# A minibinder against a bacterial HicB family antitoxin

Target, the antitoxin of a type II toxin-antitoxin system: MERYIGILRKTRSSDFGVEFPDLPGCFSAGSTLEEARAMASEALRLHLDGLAEDGENQPAPSDLDDVEKGLRGKRGEDFYALVEVEAEPEEQKVVRVNITLEEKLLKEIDSAASQEGMTRSGFLAEAARRSMSKARSTRPKSRARARRS

Starting binder, 67 residues: MREEAIRELERFIKSAKDEVNRWIYKRKLELVKNGELTKSAVKNFIKVAKLSEDEIRDLRRLAGFLR

A model of the two together, with the target as the first chain:
Amino acid sequence: MERYIGILRKTRSSDFGVEFPDLPGCFSAGSTLEEARAMASEALRLHLDGLAEDGENQPAPSDLDDVEKGLRGKRGEDFYALVEVEAEPEEQKVVRVNITLEEKLLKEIDSAASQEGMTRSGFLAEAARRSMSKARSTRPKSRARARRS
Amino acid sequence: MREEAIRELERFIKSAKDEVNRWIYKRKLELVKNGELTKSAVKNFIKVAKLSEDEIRDLRRLAGFLR
Repeated sequence: MERYIGILRKTRSSDFGVEFPDLPGCFSAGSTLEEARAMASEALRLHLDGLAEDGENQPAPSDLDDVEKGLRGKRGEDFYALVEVEAEPEEQKVVRVNITLEEKLLKEIDSAASQEGMTRSGFLAEAARRSMSKARSTRPKSRARARRS
Repeated sequence: MREEAIRELERFIKSAKDEVNRWIYKRKLELVKNGELTKSAVKNFIKVAKLSEDEIRDLRRLAGFLR
């Protein structure tokens, strides 16, 4: 997961601006907090994609403590918050798919998604990512498990 | 080309719509002077900031002076 600390700045009558100290030149802005956070996530993805295209390594993210130390003496002017921002997924193509699921399972999925504030598709995508990461190479699958009915 | 980029950023700083936008352009000016602001970085900013048509045109001109 690609996460960096963003410095969120705002004055009384300004837009919100975001800078990433680990990624010089990576900025975003928005007229609302929600917009600025969404734009920051996209800005991260675009910047990281650019580094990869140029054959450059992505920098290690600084800890919150490190970023905060670098901001010493700047409080009270245009500092608003420090936020951890996760980059948008790499080259997202949204594809509409049709799947068939057991009715009981689908109800359970919808209930769980609602509790997390997610859509059905968002929940399924996260569950699939988690499963693929966990099953990567730690345990071979057993076909006998699937069997018989 | 660097000198032209500096002049464009100085104009952006002078005409910035608020203090946060002015600060962003001041940071970009520092990066240009150090040779660290890229064309890609400016093009990306166009995508992730709410900009008027005039601002977009001017930022594209800035990008044209960069590598």

The site includes the target's strand residues Arg9, Glu19 and Phe27 to Ala29, loops around Asp15 and Gly25, and a helix bearing Glu35 and Leu46. The binder meets it mainly through helices 2 and 3. All structures and binding outcomes here are computed predictions, not laboratory measurements. Each mutant is built on the running best, initially the starting binder.

## Helix 2 and the target's Arg9 to Gly17 stretch

The binder bearing V20P and W23E is predicted to stick far worse than the starting design. Val20 lay against target Arg9, Lys10 and Ser14, and Trp23 against Arg9, Glu19 and Phe27. The mutant has no reliable placement. Proline may distort the helix, while glutamate removes a broad aromatic surface.

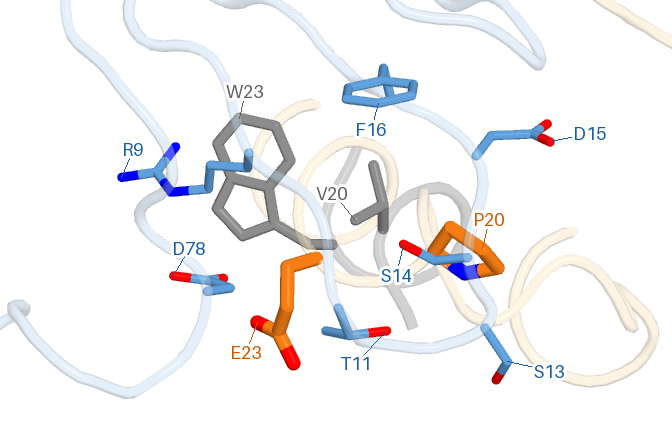
V20P and W23E laid onto the earlier pose near target Arg9, Ser14 and Asp15, with old side chains gray, new ones orange and target residues blue. Throughout, dashed lines are the polar contacts of just the one model drawn; the description keeps to bonds found in a majority of the models.

With V20M, E36Q and F45W, predicted affinity increases. Met20 keeps target Arg9 and trades Lys10 and Ser14 for Asp15, Phe16 and Gly17. Gln36 picks up target Pro24, and Trp45 extends from Phe27 to Ser28. Wider coverage may outweigh the loss of binder Val48's backbone hydrogen bond to target Ala29. This becomes the running best.

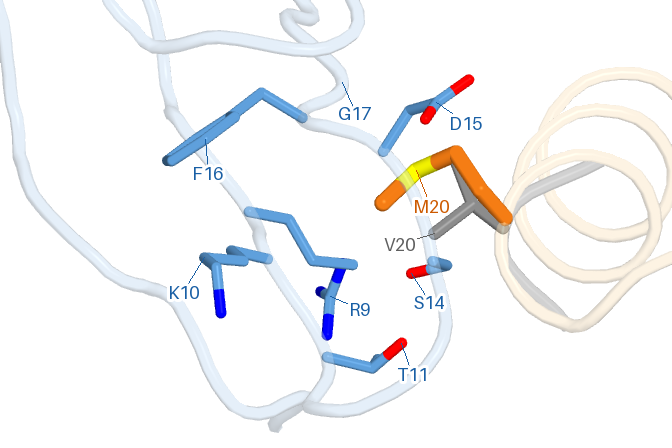
V20M, with the old binder laid onto the new pose, near target Arg9, Asp15 and Phe16.

The E19D, A41V mutant will presumably bind much more weakly than the running best. Binder Glu19 touched target Thr11, and Ala41 touched Gly25; now the model cannot settle on a pose. Both replacements suit helices less well, a possible cause.

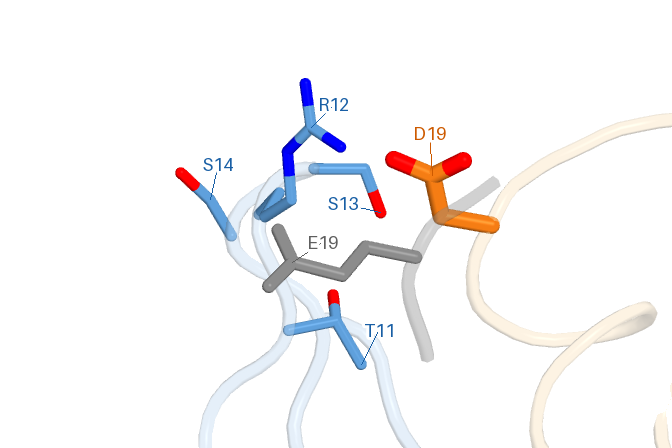
E19D beside target Thr11 and Ser14.

If you make M20Q and S40T, predicted binding goes down sharply. Of methionine's target partners, Gln20 keeps only Asp15. Thr40 loses serine's hydrogen bond to target Asp54 and only grazes the surface. Glutamine is about as long as methionine, so its polarity may be the problem.

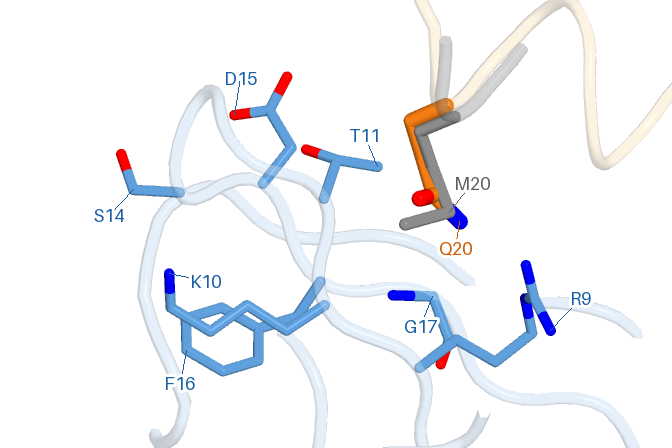
M20Q near target Arg9, Asp15 and Phe16.

Modelled affinity after M20G, R27K and N44H stands far below that of the running best, and the pose is uncertain. Glycine removes the side chain covering target Arg9 and Phe16. The other mutations disturb Arg27's salt bridge to target Glu19 and Asn44's hydrogen bond to the Leu46 backbone, so the cause is unresolved.

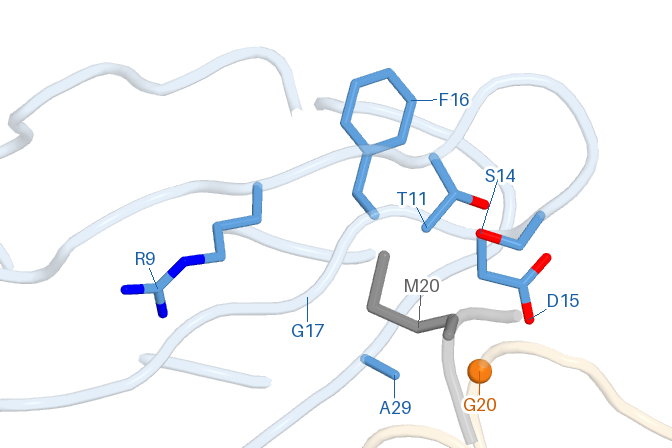
M20G near target Arg9, Phe16 and Gly17.

## The face around target Phe27

The R27Q and L31K substitutions greatly reduce predicted affinity, leaving no dependable pose. Glutamine cannot form Arg27's salt bridge to target Glu19, and lysine brings charge where Leu31 covered the nonpolar Pro24 and Phe27. Either could be costly.

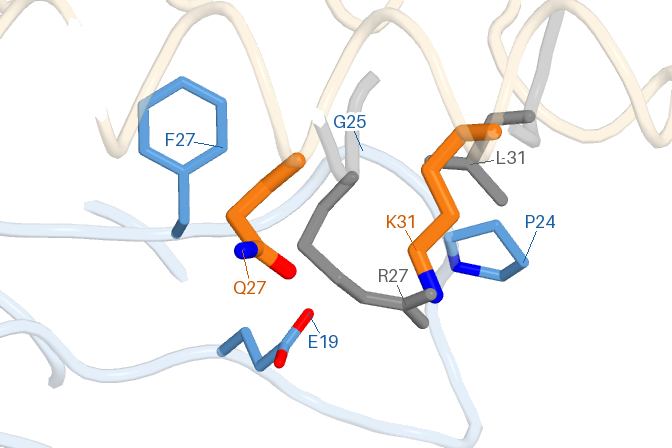
R27Q and L31K near target Glu19, Pro24 and Phe27.

The binder bearing K28M and A41N is predicted to stick better than the running best. Both positions keep their target partners, Phe27 and Gly25 respectively, and binder Trp45 now also reaches target Ala29. Methionine plausibly suits the Phe27 ring better than charged lysine, though its effect is not isolated. Both mutations are carried forward.

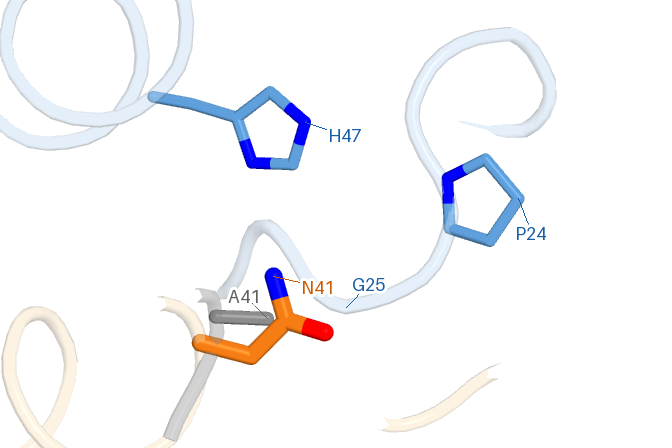
A41N near target Pro24 and Gly25.

With I24M, S40H and W45I, predicted affinity decreases. Met24 stays on target Phe27, and His40 gains a hydrogen bond to Asp54. However, Ile45 loses tryptophan's reach to target Ser28 and Ala29, binder Met28 leaves Phe27, and binder Lys50 loses its salt bridge to target Glu35. The new bond apparently cannot compensate.

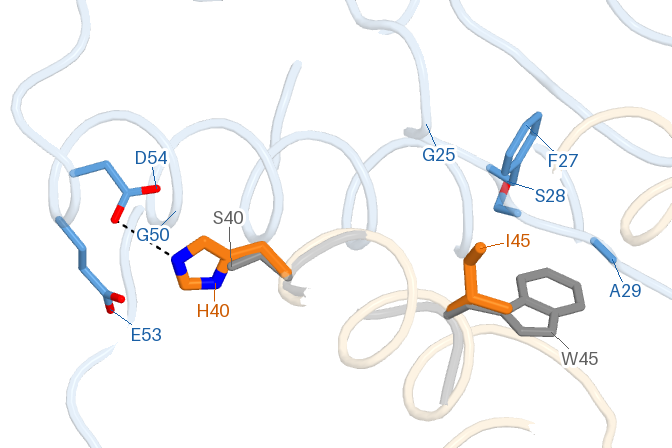
W45I and S40H near target Phe27, Ser28 and Asp54.

The R27K, N41T, K50E mutant will presumably bind far more weakly. Lys27 preserves the salt bridge to target Glu19 and adds Glu77, while Thr41 still meets Gly25. Glu50 loses lysine's bridge to target Glu35, making the charge reversal the likeliest cause.

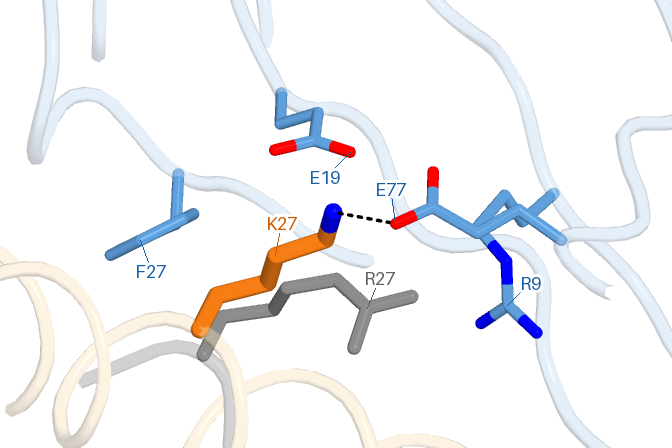
R27K near target Glu19, Phe27 and Glu77.

If you make Q36L and W45I, computed binding falls steeply. Leu36 gives up only a marginal contact with target Pro24. Ile45 again keeps just Phe27, from which binder Ile24 and Met28 both withdraw. A large ring at 45 may help seat its neighbours.

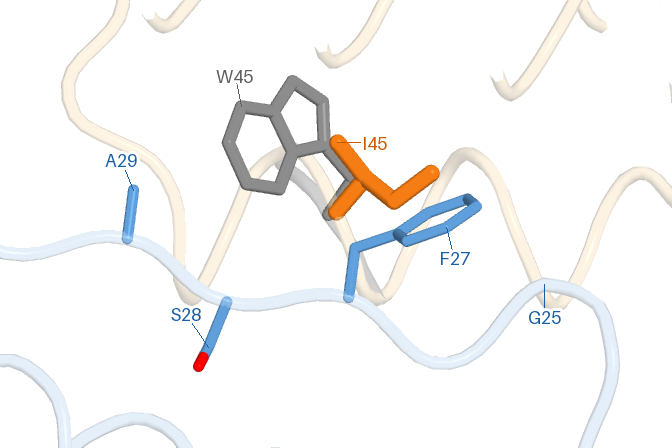
W45I near target Phe27, Ser28 and Ala29.

Predicted affinity after D18L and R27Y stands far below that of the running best. Leu18 removes a like-charge pairing with target Asp15 but hardly reaches that residue. Tyr27 stays on target Phe27 and replaces the salt bridge to Glu19 with a hydrogen bond, probably a poor exchange.

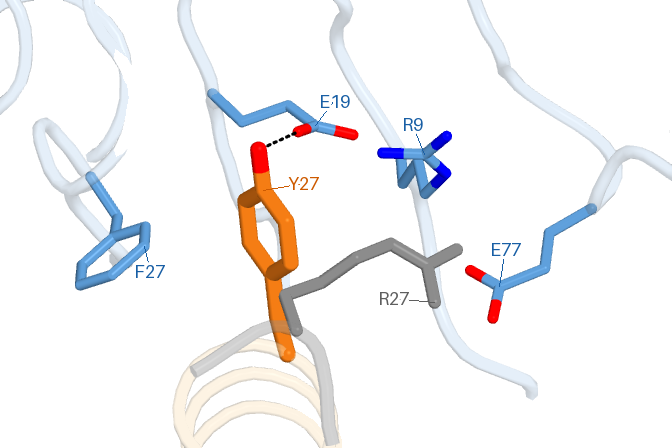
R27Y near target Arg9, Glu19 and Phe27.

The I24D and K47E substitutions strongly reduce modelled affinity. Asp24 nearly loses isoleucine's contact with target Phe27, as might be expected of a short, charged group beside a ring. Glu47 still meets target Leu46, but binder Trp45 slips off Ser28 and Ala29.

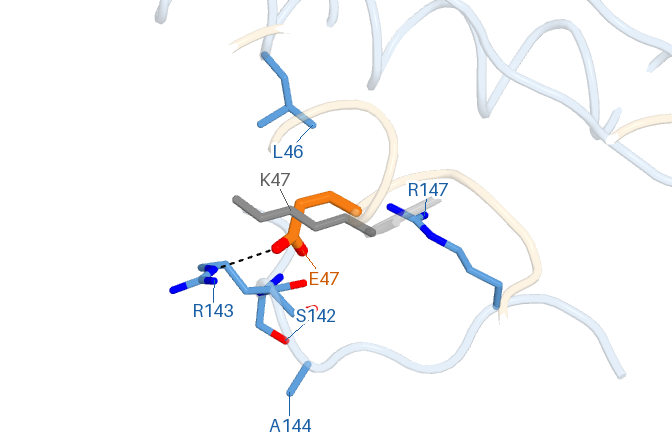
K47E near target Leu46, Arg143 and Arg147.

## Around target Asp15 and Ala29

The binder bearing N21Y and K39R is predicted to stick better. Tyr21 rests on target Ala29, where asparagine had no steady contact, and binder Asp18 now meets target Ser14 and hydrogen-bonds to the Asp15 backbone. Position 39 stays out of contact, so tyrosine is the likelier contributor. This is the new running best.

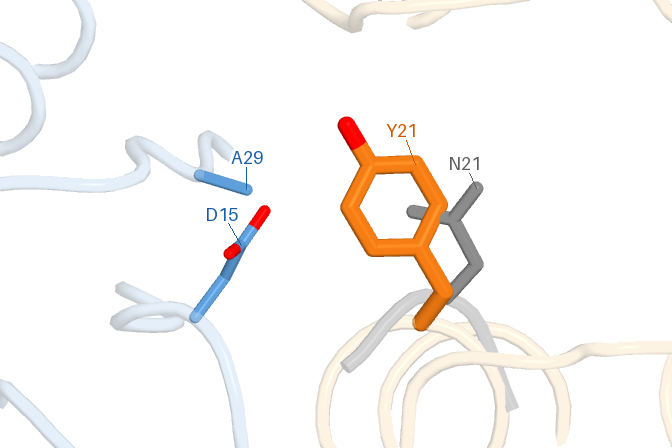
N21Y near target Asp15 and Ala29.

With D18S and I24M, predicted affinity decreases greatly. Ser18 loses aspartate's backbone hydrogen bond and only brushes target Asp15. Met24 keeps target Phe27 and adds Gly17, but binder Tyr21 leaves Ala29. The start of helix 2 seems less well anchored.

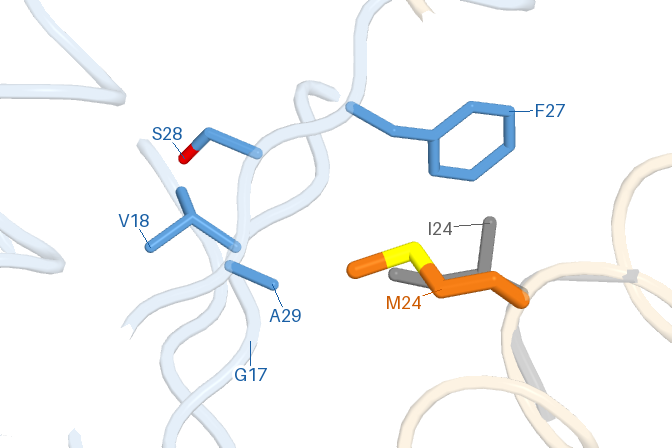
I24M near target Gly17 and Phe27.

The M20V, N41A, W45F mutant will presumably bind on par with the running best, which is kept. All three restore starting residues. Val20 loses target Phe16 and Gly17 but holds Arg9 and Asp15, Ala41 keeps Gly25, and Phe45 keeps Phe27 and Ser28. Binder Val48 regains its backbone bond to target Ala29, perhaps compensating. The larger side chains thus look dispensable in this background.

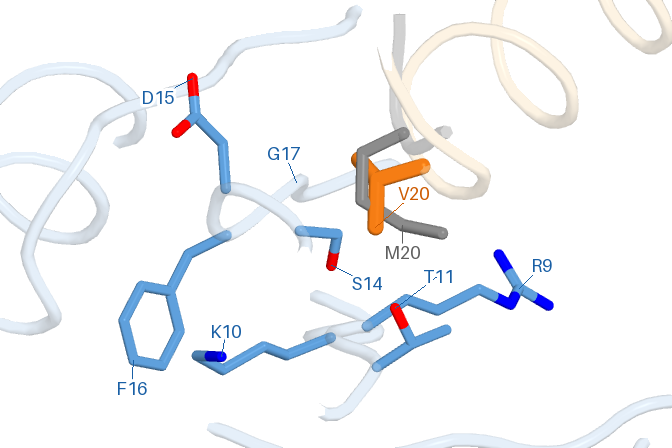
M20V near target Arg9, Ser14 and Asp15.

If you make M20S, W23R and Y25L, predicted binding drops a long way. Ser20 hydrogen-bonds to the target's Asp15 backbone but abandons methionine's other partners. Arg23 loses tryptophan's contact with target Glu19 and puts positive charge beside Arg9. Position 25 makes no steady contact either way, so lost coverage and repulsion are the probable causes.

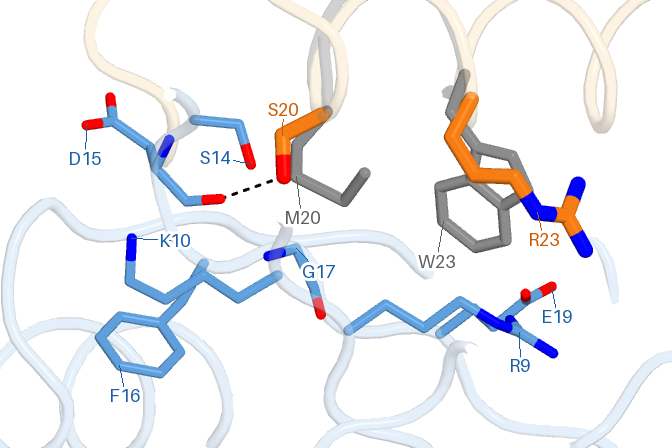
M20S and W23R near target Arg9, Asp15 and Glu19.

## Target Phe27 and its charged flanks

Computed affinity after I24F, N41S and W45I stands far below that of the running best. Phe24 and Ser41 retain their target partners, Phe27 and Gly25. Ile45 once more misses target Ser28 and Ala29, and binder Met20 loses target Arg9. Isoleucine at 45 is a recurring suspect, though never tested alone.

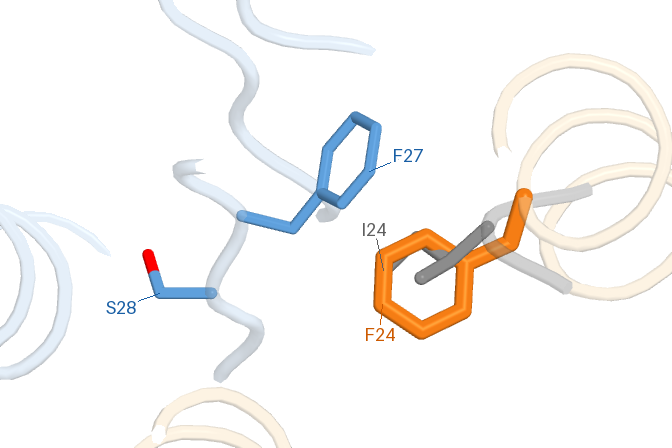
I24F near target Phe27 and Ser28.

The D18N and R27K substitutions are roughly neutral for predicted affinity, and the running best is unchanged. Asn18 loses target Ser14 but hydrogen-bonds to Asp15 without the charge repulsion. Lys27 keeps target Phe27 and bridges to both Glu19 and Glu77. This suggests that lysine was not the main problem in the earlier R27K mutants.

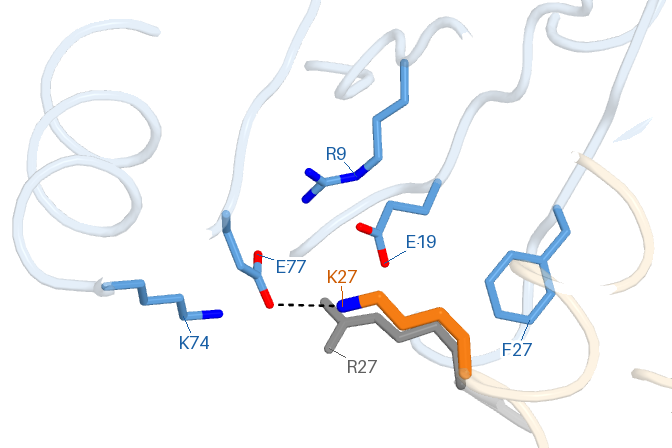
R27K near target Arg9, Glu19 and Glu77.

The binder bearing Y21F, I24Q and K50V is predicted to stick far worse. Phe21 leaves target Ala29, and Gln24 brings a polar group against Phe27. Val50 gives up lysine's salt bridge to target Glu35 and hydrogen bond to Ser31. Any of these could contribute.

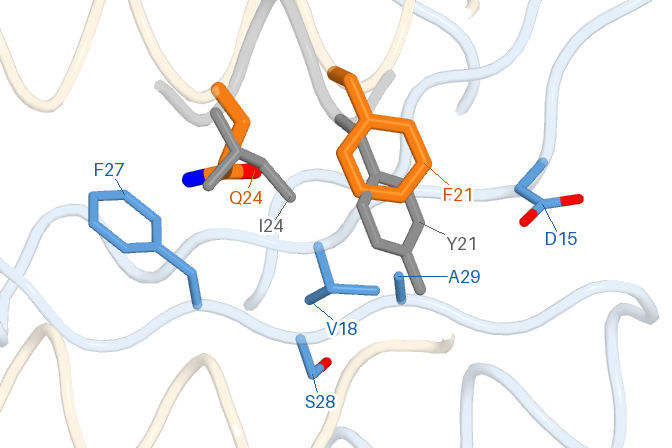
I24Q and Y21F near target Asp15, Phe27 and Ala29.

## The resulting complex

The best design carries V20M, N21Y, K28M, E36Q, K39R, A41N and F45W. It has a confidently modelled interface and is predicted to bind far better than the start.

Final binder: MREEAIRELERFIKSAKDEMYRWIYKRMLELVKNGQLTRSNVKNWIKVAKLSEDEIRDLRRLAGFLR

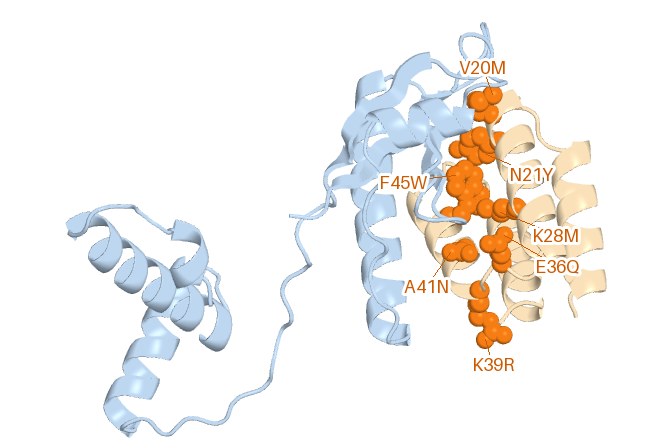
The final complex, target pale blue and binder pale orange, with side chains that differ from the start as orange spheres.

## What this target wants

Because the mutations came in groups, these preferences are inferences. The predictions favor nonpolar cover around target Phe27, supplied by binder Ile24, Met28, Leu31 and an aromatic residue at 45, either tryptophan or phenylalanine. Near target Arg9 they favor methionine or valine at binder position 20 and tryptophan at 23, with Tyr21 reaching target Ala29. Binder Asn44, Lys47 and Val48 line the target's helix.

Among polar contacts, they favor arginine or lysine at binder position 27 for target Glu19, lysine at 50 for target Glu35, and aspartate or asparagine at 18 to hydrogen-bond with target Asp15.

The predictions argue against proline, glycine or polar residues at 20, charge at 23 or 31, replacing Ile24, isoleucine at 45, and removing the positive charge at 27 or 50.